Researcher: The target is a gamma-butyrobetaine hydroxylase-like N-terminal domain-containing protein from Nitrospirota: MAEIVLEPKDMSWIDKGVLGIEWNDGHRGVYPVRYLRQQCPCAACVDEWTGERRLKADEVPLLIMLQDIESVGRYALQFKWSDGHDTGIYSYQLLRRLCQCDLCQPIKPTQPRSRKLL

The starting design is a 75-residue minibinder: SLKMSREEMLEMFLDMLRDAYEENEGKVDIEEVFRNAANAFGFSPEQVEEMRRRQRERGSSYEAVANIIRDVYNQ

The predicted pose of the binder on its target:
């Protein structure tokens, strides 16, 4: 598949604690930083044999800060976190899948019946 | 670039703290807040103990806790 290599065109802070990535496919990705930390793909956070997440969501500090972002080759970003964690390498394909914008989440988790929305 | 100054990081931290207070009806784990701040900004154990002392004197409101963190940051 060689039509387009997914890359960020721009990165910015959309809001406090929310990273924005504009992708070269035209999509504007939305990434709450605590969510990104909860989704870290490294071997300390994910069992490499079973694929089960070792890191529980509530074990991520409430006020986690994203302190640094570095490119890894032309395919990924490495994040440095305020809890000292820096082993996560997030491929651009992973980041594109992790987008939390309304378009990427067209049906939000709701009670069994969302009476007020209809 | 997305690089933020240390001062910009402080303001983002305090904004996130404000959101935590609002989302939890004013109930936040102050010890966790101080630990998170110390990790983010490199506060010494002596600075953390000073924040605890000030918090016992000034209360637990967002304004009190945020001002305590800001004061220690500026030392």
């Amino acid at each position: 598949m060689a039509e387009i290599v997914l890359e960020p065109k721009d990165m910015s802070w959309i809001d406090k604690g929310v990273l924005g990535i504009e992708w070269n496919d035209g999509h504007r990705g939305v990434y709450p930083v605590r969510y990104l930390r909860q989704q870290c793909p490294c071997a300390a956070c994910v069992d490499e044999w079973t694929g089960e997440r070792r890191l529980k969501a509530d074990e991520v500090p409430l006020l986690i800060m994203l302190q640094d972002i570095e490119s890894v080759g032309r395919y990924a970003l490495q994040f440095k976190w305020s809890d000292g964690h820096d082993t996560g390498i997030y491929s651009y394909q992973l980041l594109r899948r992790l987008c939390q914008c309304d378009l990427c989440q067209p049906i939000k988790p709701t009670q069994p019946r969302s009476r007020k929305l209809l | 670039s997305l690089k933020m100054s240390r001062e910009e990081m402080l303001e983002m931290f305090l904004d996130m703290l404000r959101d935590a207070y609002e989302e939890n009806e004013g109930k936040v784990d102050i010890e966790e807040v101080f630990r998170n701040a110390a990790n983010a900004f490199g506060f010494s154990p002596e600075q953390v103990e000073e924040m605890r002392r000030r918090q016992r004197e000034r209360g637990s409101s967002y304004e009190a806790v945020a001002n305590i963190i800001r004061d220690v940051y500026n030392q």

What does the site look like?

Modeller: All structures and outcomes here are computed, not measured. The target offers an exposed hydrophobic loop bearing Leu63 and Met65, beside a strand carrying Trp13. The binder's N-terminal loop lies against that strand, helix 1 covers the hydrophobic loop and target Lys16, and helix 2 adds hydrogen bonds. From here on, residues are the binder's unless marked as the target's.

Researcher: The first round introduces p.Leu2Glu, p.Asp15Tyr and p.Asn36Phe. Leu2 rests on target Met11, Ser12, Trp13 and Leu19, Asp15 meets target Lys16, and Asn36 hydrogen-bonds to the target's Leu63 backbone. What happens to binding?

Modeller: Predicted binding decreases sharply, and no reliable complex emerges. Charge in a greasy patch and the loss of a hydrogen-bonding amide are both plausible causes.

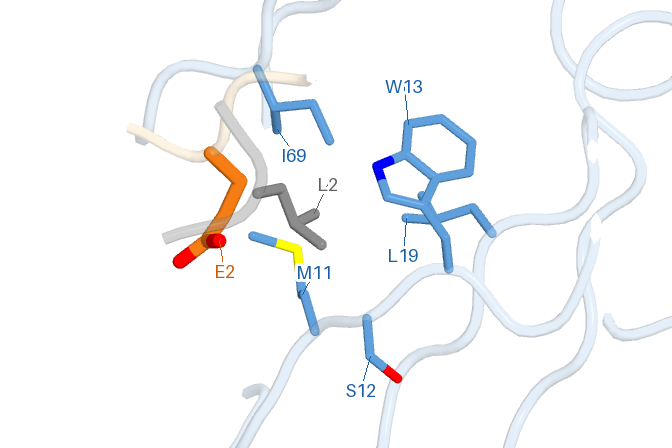
Close-up of p.Leu2Glu, with the old side chain gray, the new one orange, and target residues including Met11, Trp13 and Leu19 blue. The close-ups each come from a single predicted structure, whose polar contacts are dashed; only those that persist from model to model count as bonds in the text.

Researcher: Met4 touches target Trp13, Met12 spans target Trp13, Lys16 and Met65, and Phe13 covers target Leu63 and Met65. Does the variant with p.Met4Ile, p.Met12Glu and p.Phe13Leu gain or lose affinity?

Modeller: It is predicted to lose a great deal. Its placement is uncertain, but a charge and a smaller side chain probably spoil helix 1's hydrophobic face.

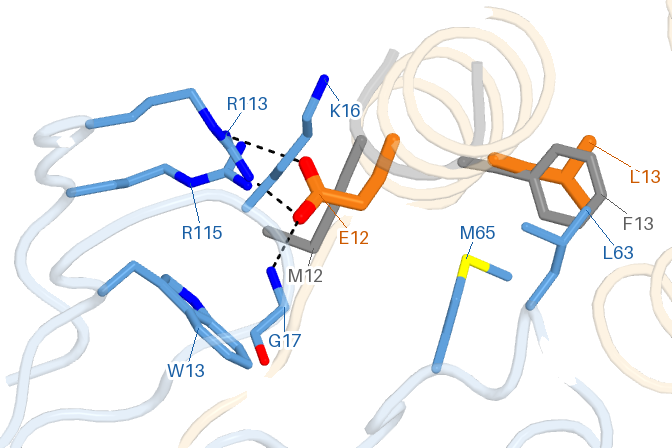
Mutations p.Met12Glu and p.Phe13Leu with target Trp13, Lys16, Leu63 and Met65.

Researcher: What is the net effect of p.Leu2Pro, p.Asn36Gln and p.Asn39Asp? Leu2 lies on the target's Trp13 strand, Asn36 holds target Leu63, and Asn39 in helix 2 grazes target Gln67 and Ser82.

Modeller: A net gain in predicted binding, so this becomes the parent sequence. Pro2 contacts target Met11, Trp13 and Ile69, adding a backbone hydrogen bond to that tryptophan. Gln36 keeps the bond to target Leu63 and reaches target Pro61, while Asp39 stays peripheral. Glu32 loses its bond to the target's Leu62 backbone. A stiffer terminus and a longer amide may each help.

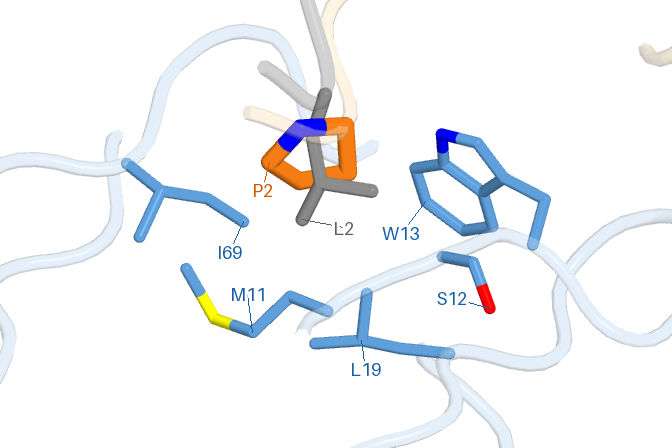
Mutation p.Leu2Pro with target Met11, Trp13 and Ile69.

Researcher: Asp15 leans on target Lys16 and Gln36 on target Pro61 and Leu63, while Asp29 and Glu32 lack lasting contacts. Weaker or stronger with p.Asp15Asn, p.Asp29Tyr, p.Glu32Lys and p.Gln36Tyr?

Modeller: Weaker, as modelled. Asn15 and Tyr36 preserve the packing, and Glu23 gains a salt bridge to target Arg115. However, Tyr36 lacks the hydrogen bond to the target's Leu63 backbone, which may contribute.

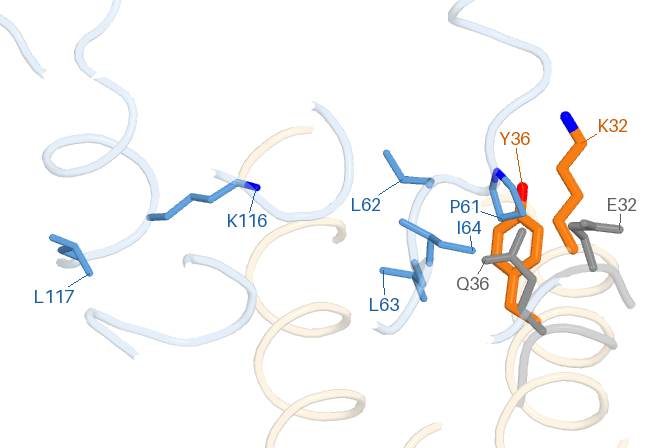
Mutations p.Gln36Tyr and p.Glu32Lys with target Pro61, Leu62 and Leu63.

Researcher: Predict how p.Met12Trp, p.Phe13Trp and p.Asp15Gln affect complex formation. Together, the old residues cover target Trp13, Lys16, Gly17, Leu63 and Met65.

Modeller: It is predicted to be about unaffected, so the parent sequence stays. Trp12 meets target Trp13, Asp15 and Lys16 but leaves target Gly17 and Met65. The binder's Trp13 retains phenylalanine's contacts and bonds to the backbone of target Leu63, which Val33 no longer touches. Gains and losses may cancel.

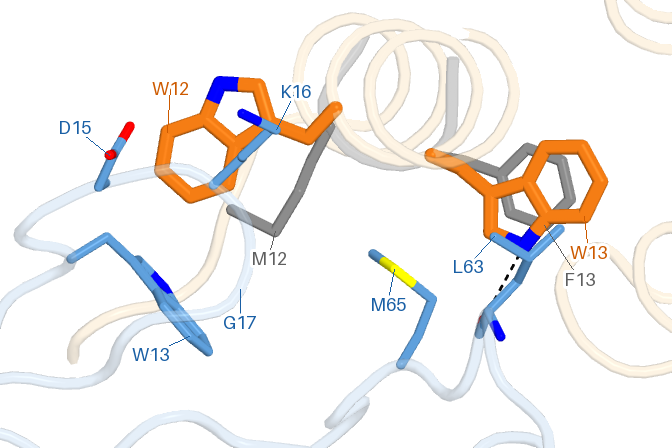
Mutations p.Met12Trp and p.Phe13Trp with target Trp13, Lys16, Leu63 and Met65.

Researcher: Met16 and Gln36 contact target Leu63, Ala40's backbone bonds to target Gln67, and Glu23 has no regular partner. Is binding tighter or looser with p.Met16Tyr, p.Glu23Trp, p.Gln36Glu and p.Ala40Leu?

Modeller: Far looser in the prediction, with no dependable arrangement. Glutamate cannot donate a hydrogen bond as glutamine does, and bulk at 16 or 40 could crowd the target loop.

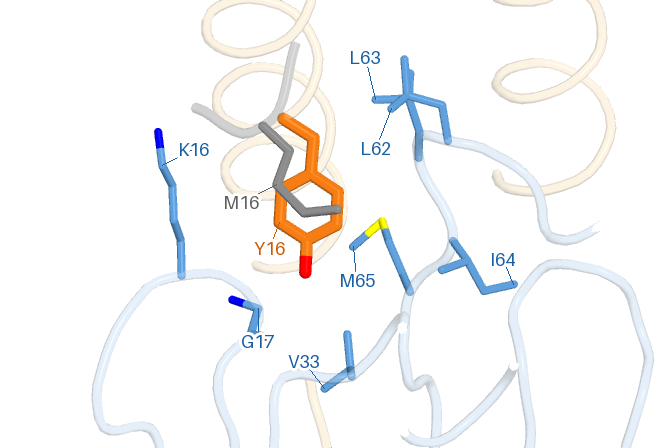
Mutation p.Met16Tyr with target Lys16, Leu63 and Met65.

Researcher: Phe13 and Gln36 both lie against target Leu63, and Asp15 against target Lys16. What happens to binding with p.Phe13Asn, p.Asp15Arg and p.Gln36Leu?

Modeller: Computed binding decreases, and the binder shifts. Asn13 bonds to the target's Leu66 backbone but leaves target Leu63, while Arg15 and Leu36 make only glancing contacts. Pro2 gains neighbours, yet Met9 and Met12 release target Met65. Poorer coverage of the hydrophobic loop is the likely cost.

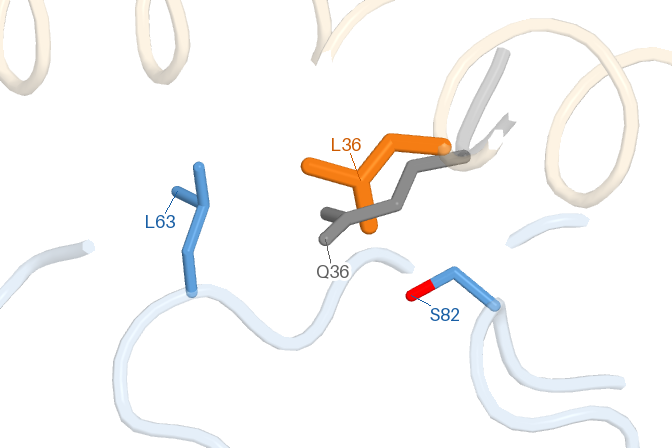
Mutation p.Gln36Leu with target Leu63 and Ser82, the old binder overlaid on the new pose.

Researcher: Do p.Phe13Met, p.Leu17Val, p.Lys27Leu and p.Gln36Asn raise or lower affinity? Phe13, Leu17 and Gln36 surround target Leu63, and Lys27, between the helices, has no stable contact.

Modeller: They lower predicted affinity greatly. Met13 keeps its partners and Asn36 the hydrogen bond, but Val17 scarcely reaches target Leu63 and Asn36 misses target Pro61. The bond alone seems insufficient without close packing around it.

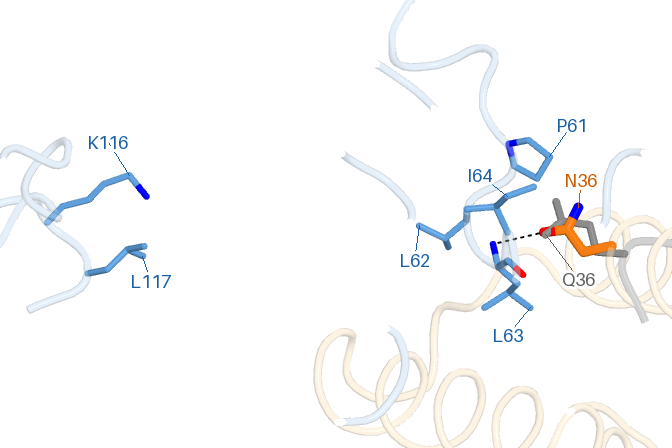
Mutation p.Gln36Asn with target Pro61 and Leu63.

Researcher: Leu17 touches target Leu63, Ala40 bonds to target Gln67, and Glu32 has no firm contact. What is the net effect of p.Leu17Tyr, p.Glu32Asp and p.Ala40Glu?

Modeller: A large net loss in modelled binding. Tyr17 still meets target Leu63, and Glu40 contacts target Met65 and bonds to target Gln67. These contacts do not explain the loss.

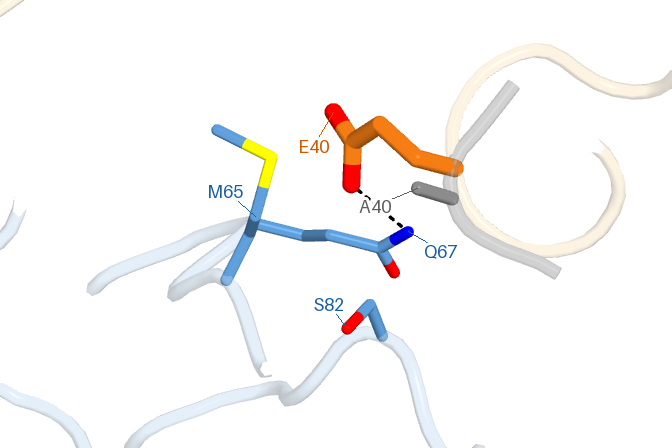
Mutation p.Ala40Glu with target Met65, Gln67 and Ser82.

Researcher: Weaker or stronger with p.Phe13Val, p.Ala20Glu, p.Val28Ala and p.Val33Phe? Phe13 and Val33 flank target Leu63, Ala20 brushes target Leu62, and Val28 is outside the interface.

Modeller: Much weaker, by prediction, without a trustworthy structure. Shrinking one flank while enlarging the other could distort the recess for target Leu63.

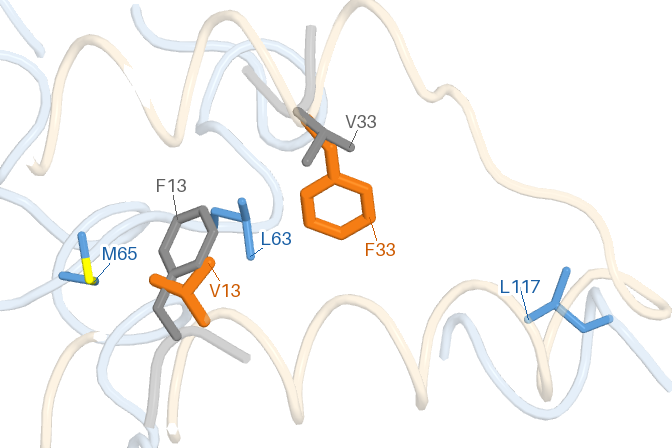
Mutations p.Phe13Val and p.Val33Phe with target Leu63, Met65 and Leu117.

Researcher: Phe13, Met16 and Gln36 all contact target Leu63, unlike Val28. How do p.Phe13Met, p.Met16Leu, p.Val28Leu and p.Gln36Met affect complex formation?

Modeller: It is predicted to be strongly disfavoured. Met13 retains only target Met65, and Leu16 merely skims the surface. Met36 lies on target Pro61, Leu63 and Ile64 without the hydrogen bond. The hold on that loop probably suffers from both helices at once.

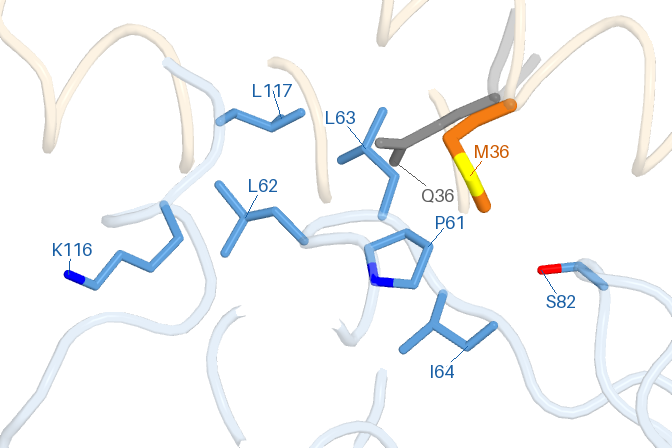
Mutation p.Gln36Met with target Pro61, Leu63 and Ile64.

Researcher: Tighter or looser with p.Glu23Asp, p.Glu32Asp, p.Arg35Asp and p.Gln36Met? Of these, only Gln36 consistently contacts the target, at its Pro61 and Leu63.

Modeller: Much looser binding is expected. Met36 keeps the packing but again lacks the hydrogen bond. Aspartate is also a poor helix former, so the other mutations may share responsibility.

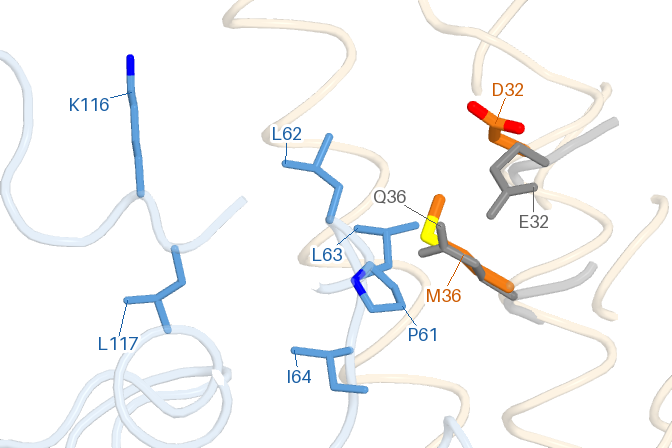
Mutations p.Gln36Met and p.Glu32Asp with target Pro61, Leu62 and Leu63.

Researcher: Asp15 and Asp19 in helix 1 touch target Lys16, Asp19 through a salt bridge, while Ile30 in helix 2 has no lasting contact. What happens with p.Asp15Ala, p.Asp19Gly and p.Ile30Val?

Modeller: Predicted binding increases, making this the parent sequence. Ala15 still meets target Lys16, while Gly19 gives up the salt bridge, which thus appears dispensable. No new contact explains the gain, though alanine's helical preference might help.

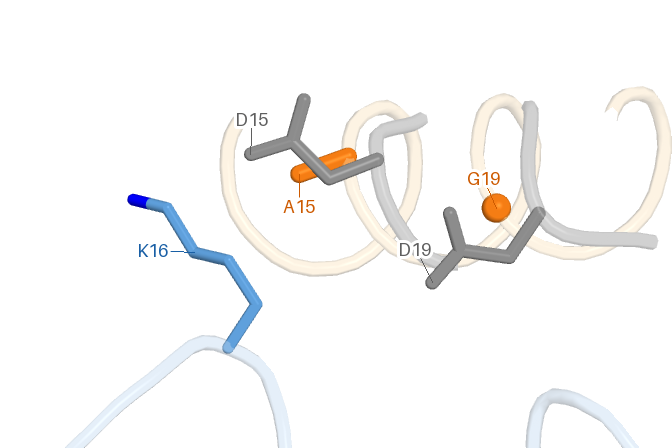
Mutations p.Asp15Ala and p.Asp19Gly with target Lys16.

Researcher: Lys27 and Asp29 graze the target's C-terminal tail, Asp39 grazes target Gln67 and Ser82, and Ala40 bonds to that glutamine. Is affinity gained or lost with p.Lys27Gln, p.Asp29Glu, p.Asp39Lys and p.Ala40Gly?

Modeller: Much predicted affinity is lost. Gly40 keeps its backbone bond and Lys39 adds a bond to the target's Asp83 backbone. Phe41 picks up target Met65 as Met12 releases it. Glycine may loosen helix 2, but the contacts give no clear cause.

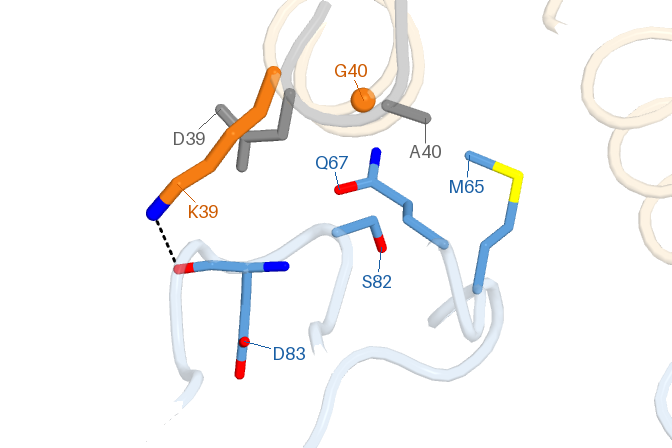
Mutations p.Ala40Gly and p.Asp39Lys with target Met65, Gln67 and Asp83.

Researcher: What is the net effect of p.Glu7Asp, p.Ala20Val, p.Asn24Tyr and p.Phe34Leu? All are helical positions: Ala20 brushes target Leu62, Asn24 brushes target Leu118, and the others lack persistent contacts.

Modeller: A net gain in computed binding, and all four enter the parent sequence. Val20 lightly touches target Leu62 and Leu63, while the other three stay off the target. Pro2 gains packing against target Trp13, and Met16 against target Lys16. Subtle repacking is plausible, but no single mutation can be credited.

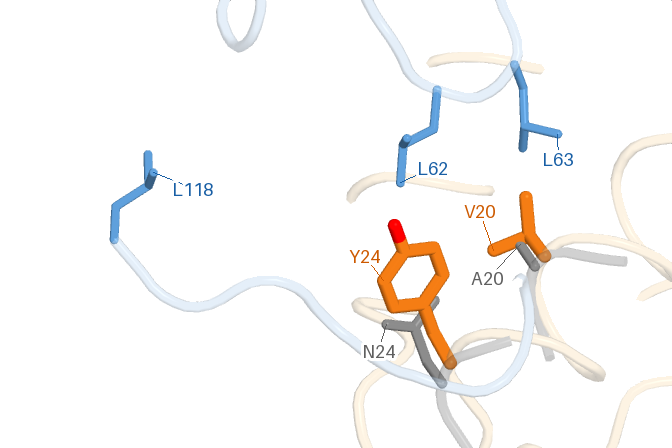
Mutations p.Ala20Val and p.Asn24Tyr with target Leu62, Leu63 and Leu118.

Researcher: Met4 rests on target Trp13 and Val33 on target Leu63, which Val20 also borders. Weaker or stronger with p.Met4Phe, p.Val20Glu and p.Val33Met?

Modeller: Far weaker, as modelled. The replacements keep their partners, but the binder moves, losing Pro2's bond to target Trp13, Lys3's salt bridge to target Asp68 and Gln36's packing on target Leu63. Extra bulk, or charge beside the leucines, may displace it.

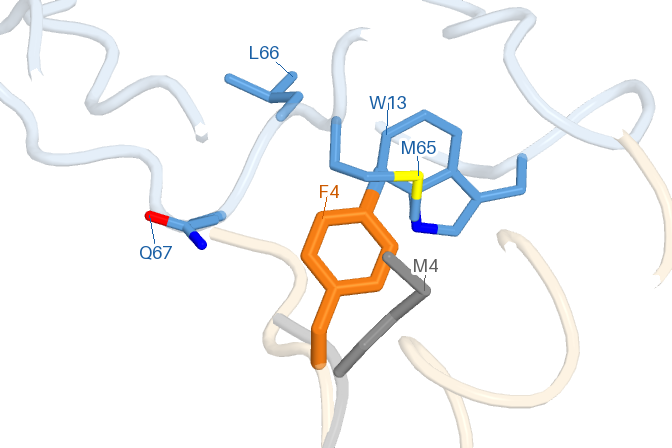
Mutation p.Met4Phe with target Trp13, Met65 and Gln67.

Researcher: Predict complex formation with p.Met12Arg, p.Gln36Lys and p.Ala40Leu. Met12 spans target Trp13, Lys16 and Met65, while Gln36 and Ala40 bond to target Leu63 and Gln67, respectively.

Modeller: It is predicted to be heavily disfavoured, leaving no credible binding mode. Arginine near target Lys16, charge against the hydrophobic loop and crowding at 40 could all contribute.

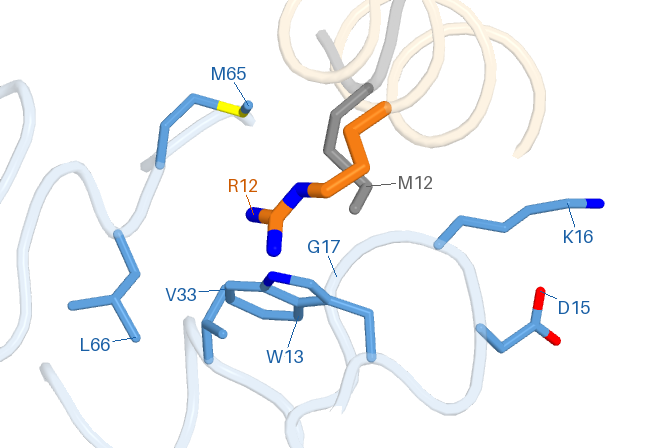
Mutation p.Met12Arg with target Trp13, Lys16 and Met65.

Researcher: Which design is best overall?

Modeller: The current parent sequence: SPKMSRDEMLEMFLAMLRGVYEEYEGKVDVEEVLRQAADAFGFSPEQVEEMRRRQRERGSSYEAVANIIRDVYNQ

It carries p.Leu2Pro, p.Glu7Asp, p.Asp15Ala, p.Asp19Gly, p.Ala20Val, p.Asn24Tyr, p.Ile30Val, p.Phe34Leu, p.Asn36Gln and p.Asn39Asp. It is predicted to bind far better than the starting design, with a confidently modelled interface.

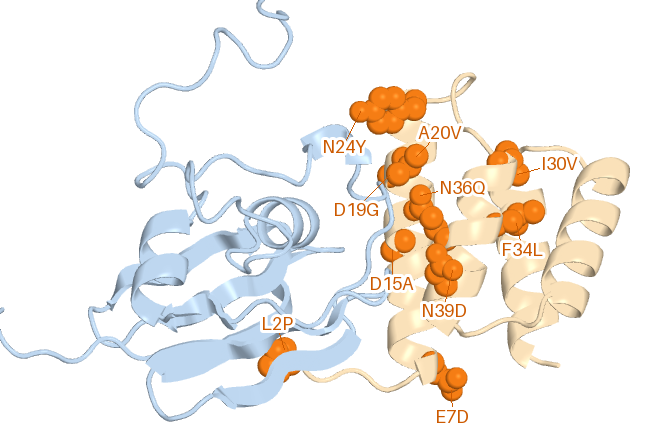
The final complex, with the target pale blue, the binder pale orange and side chains differing from the start as orange spheres.

Researcher: What does this target want from a binder?

Modeller: The predictions favour a fitted hydrophobic surface around target Leu63 and Met65, built from Met12, Phe13, Met16, Leu17 and Val33. Position 13 seems to prefer an aromatic ring. Glutamine at 36 combines a hydrogen bond to the target's Leu63 backbone with reach to its Pro61, while small Ala40 offers its backbone to target Gln67. Pro2 and Met4 cover target Trp13, and Lys3 pairs with target Asp68 and Glu70. Beside target Lys16, alanine at 15 suffices without an acid at 19.

The predictions disfavour charge at 2, 12, 20 or 36, smaller side chains at 13, extra bulk at 33, and the replacements tried at 16, 17 and 40. Because every round combines mutations, these preferences remain inferences.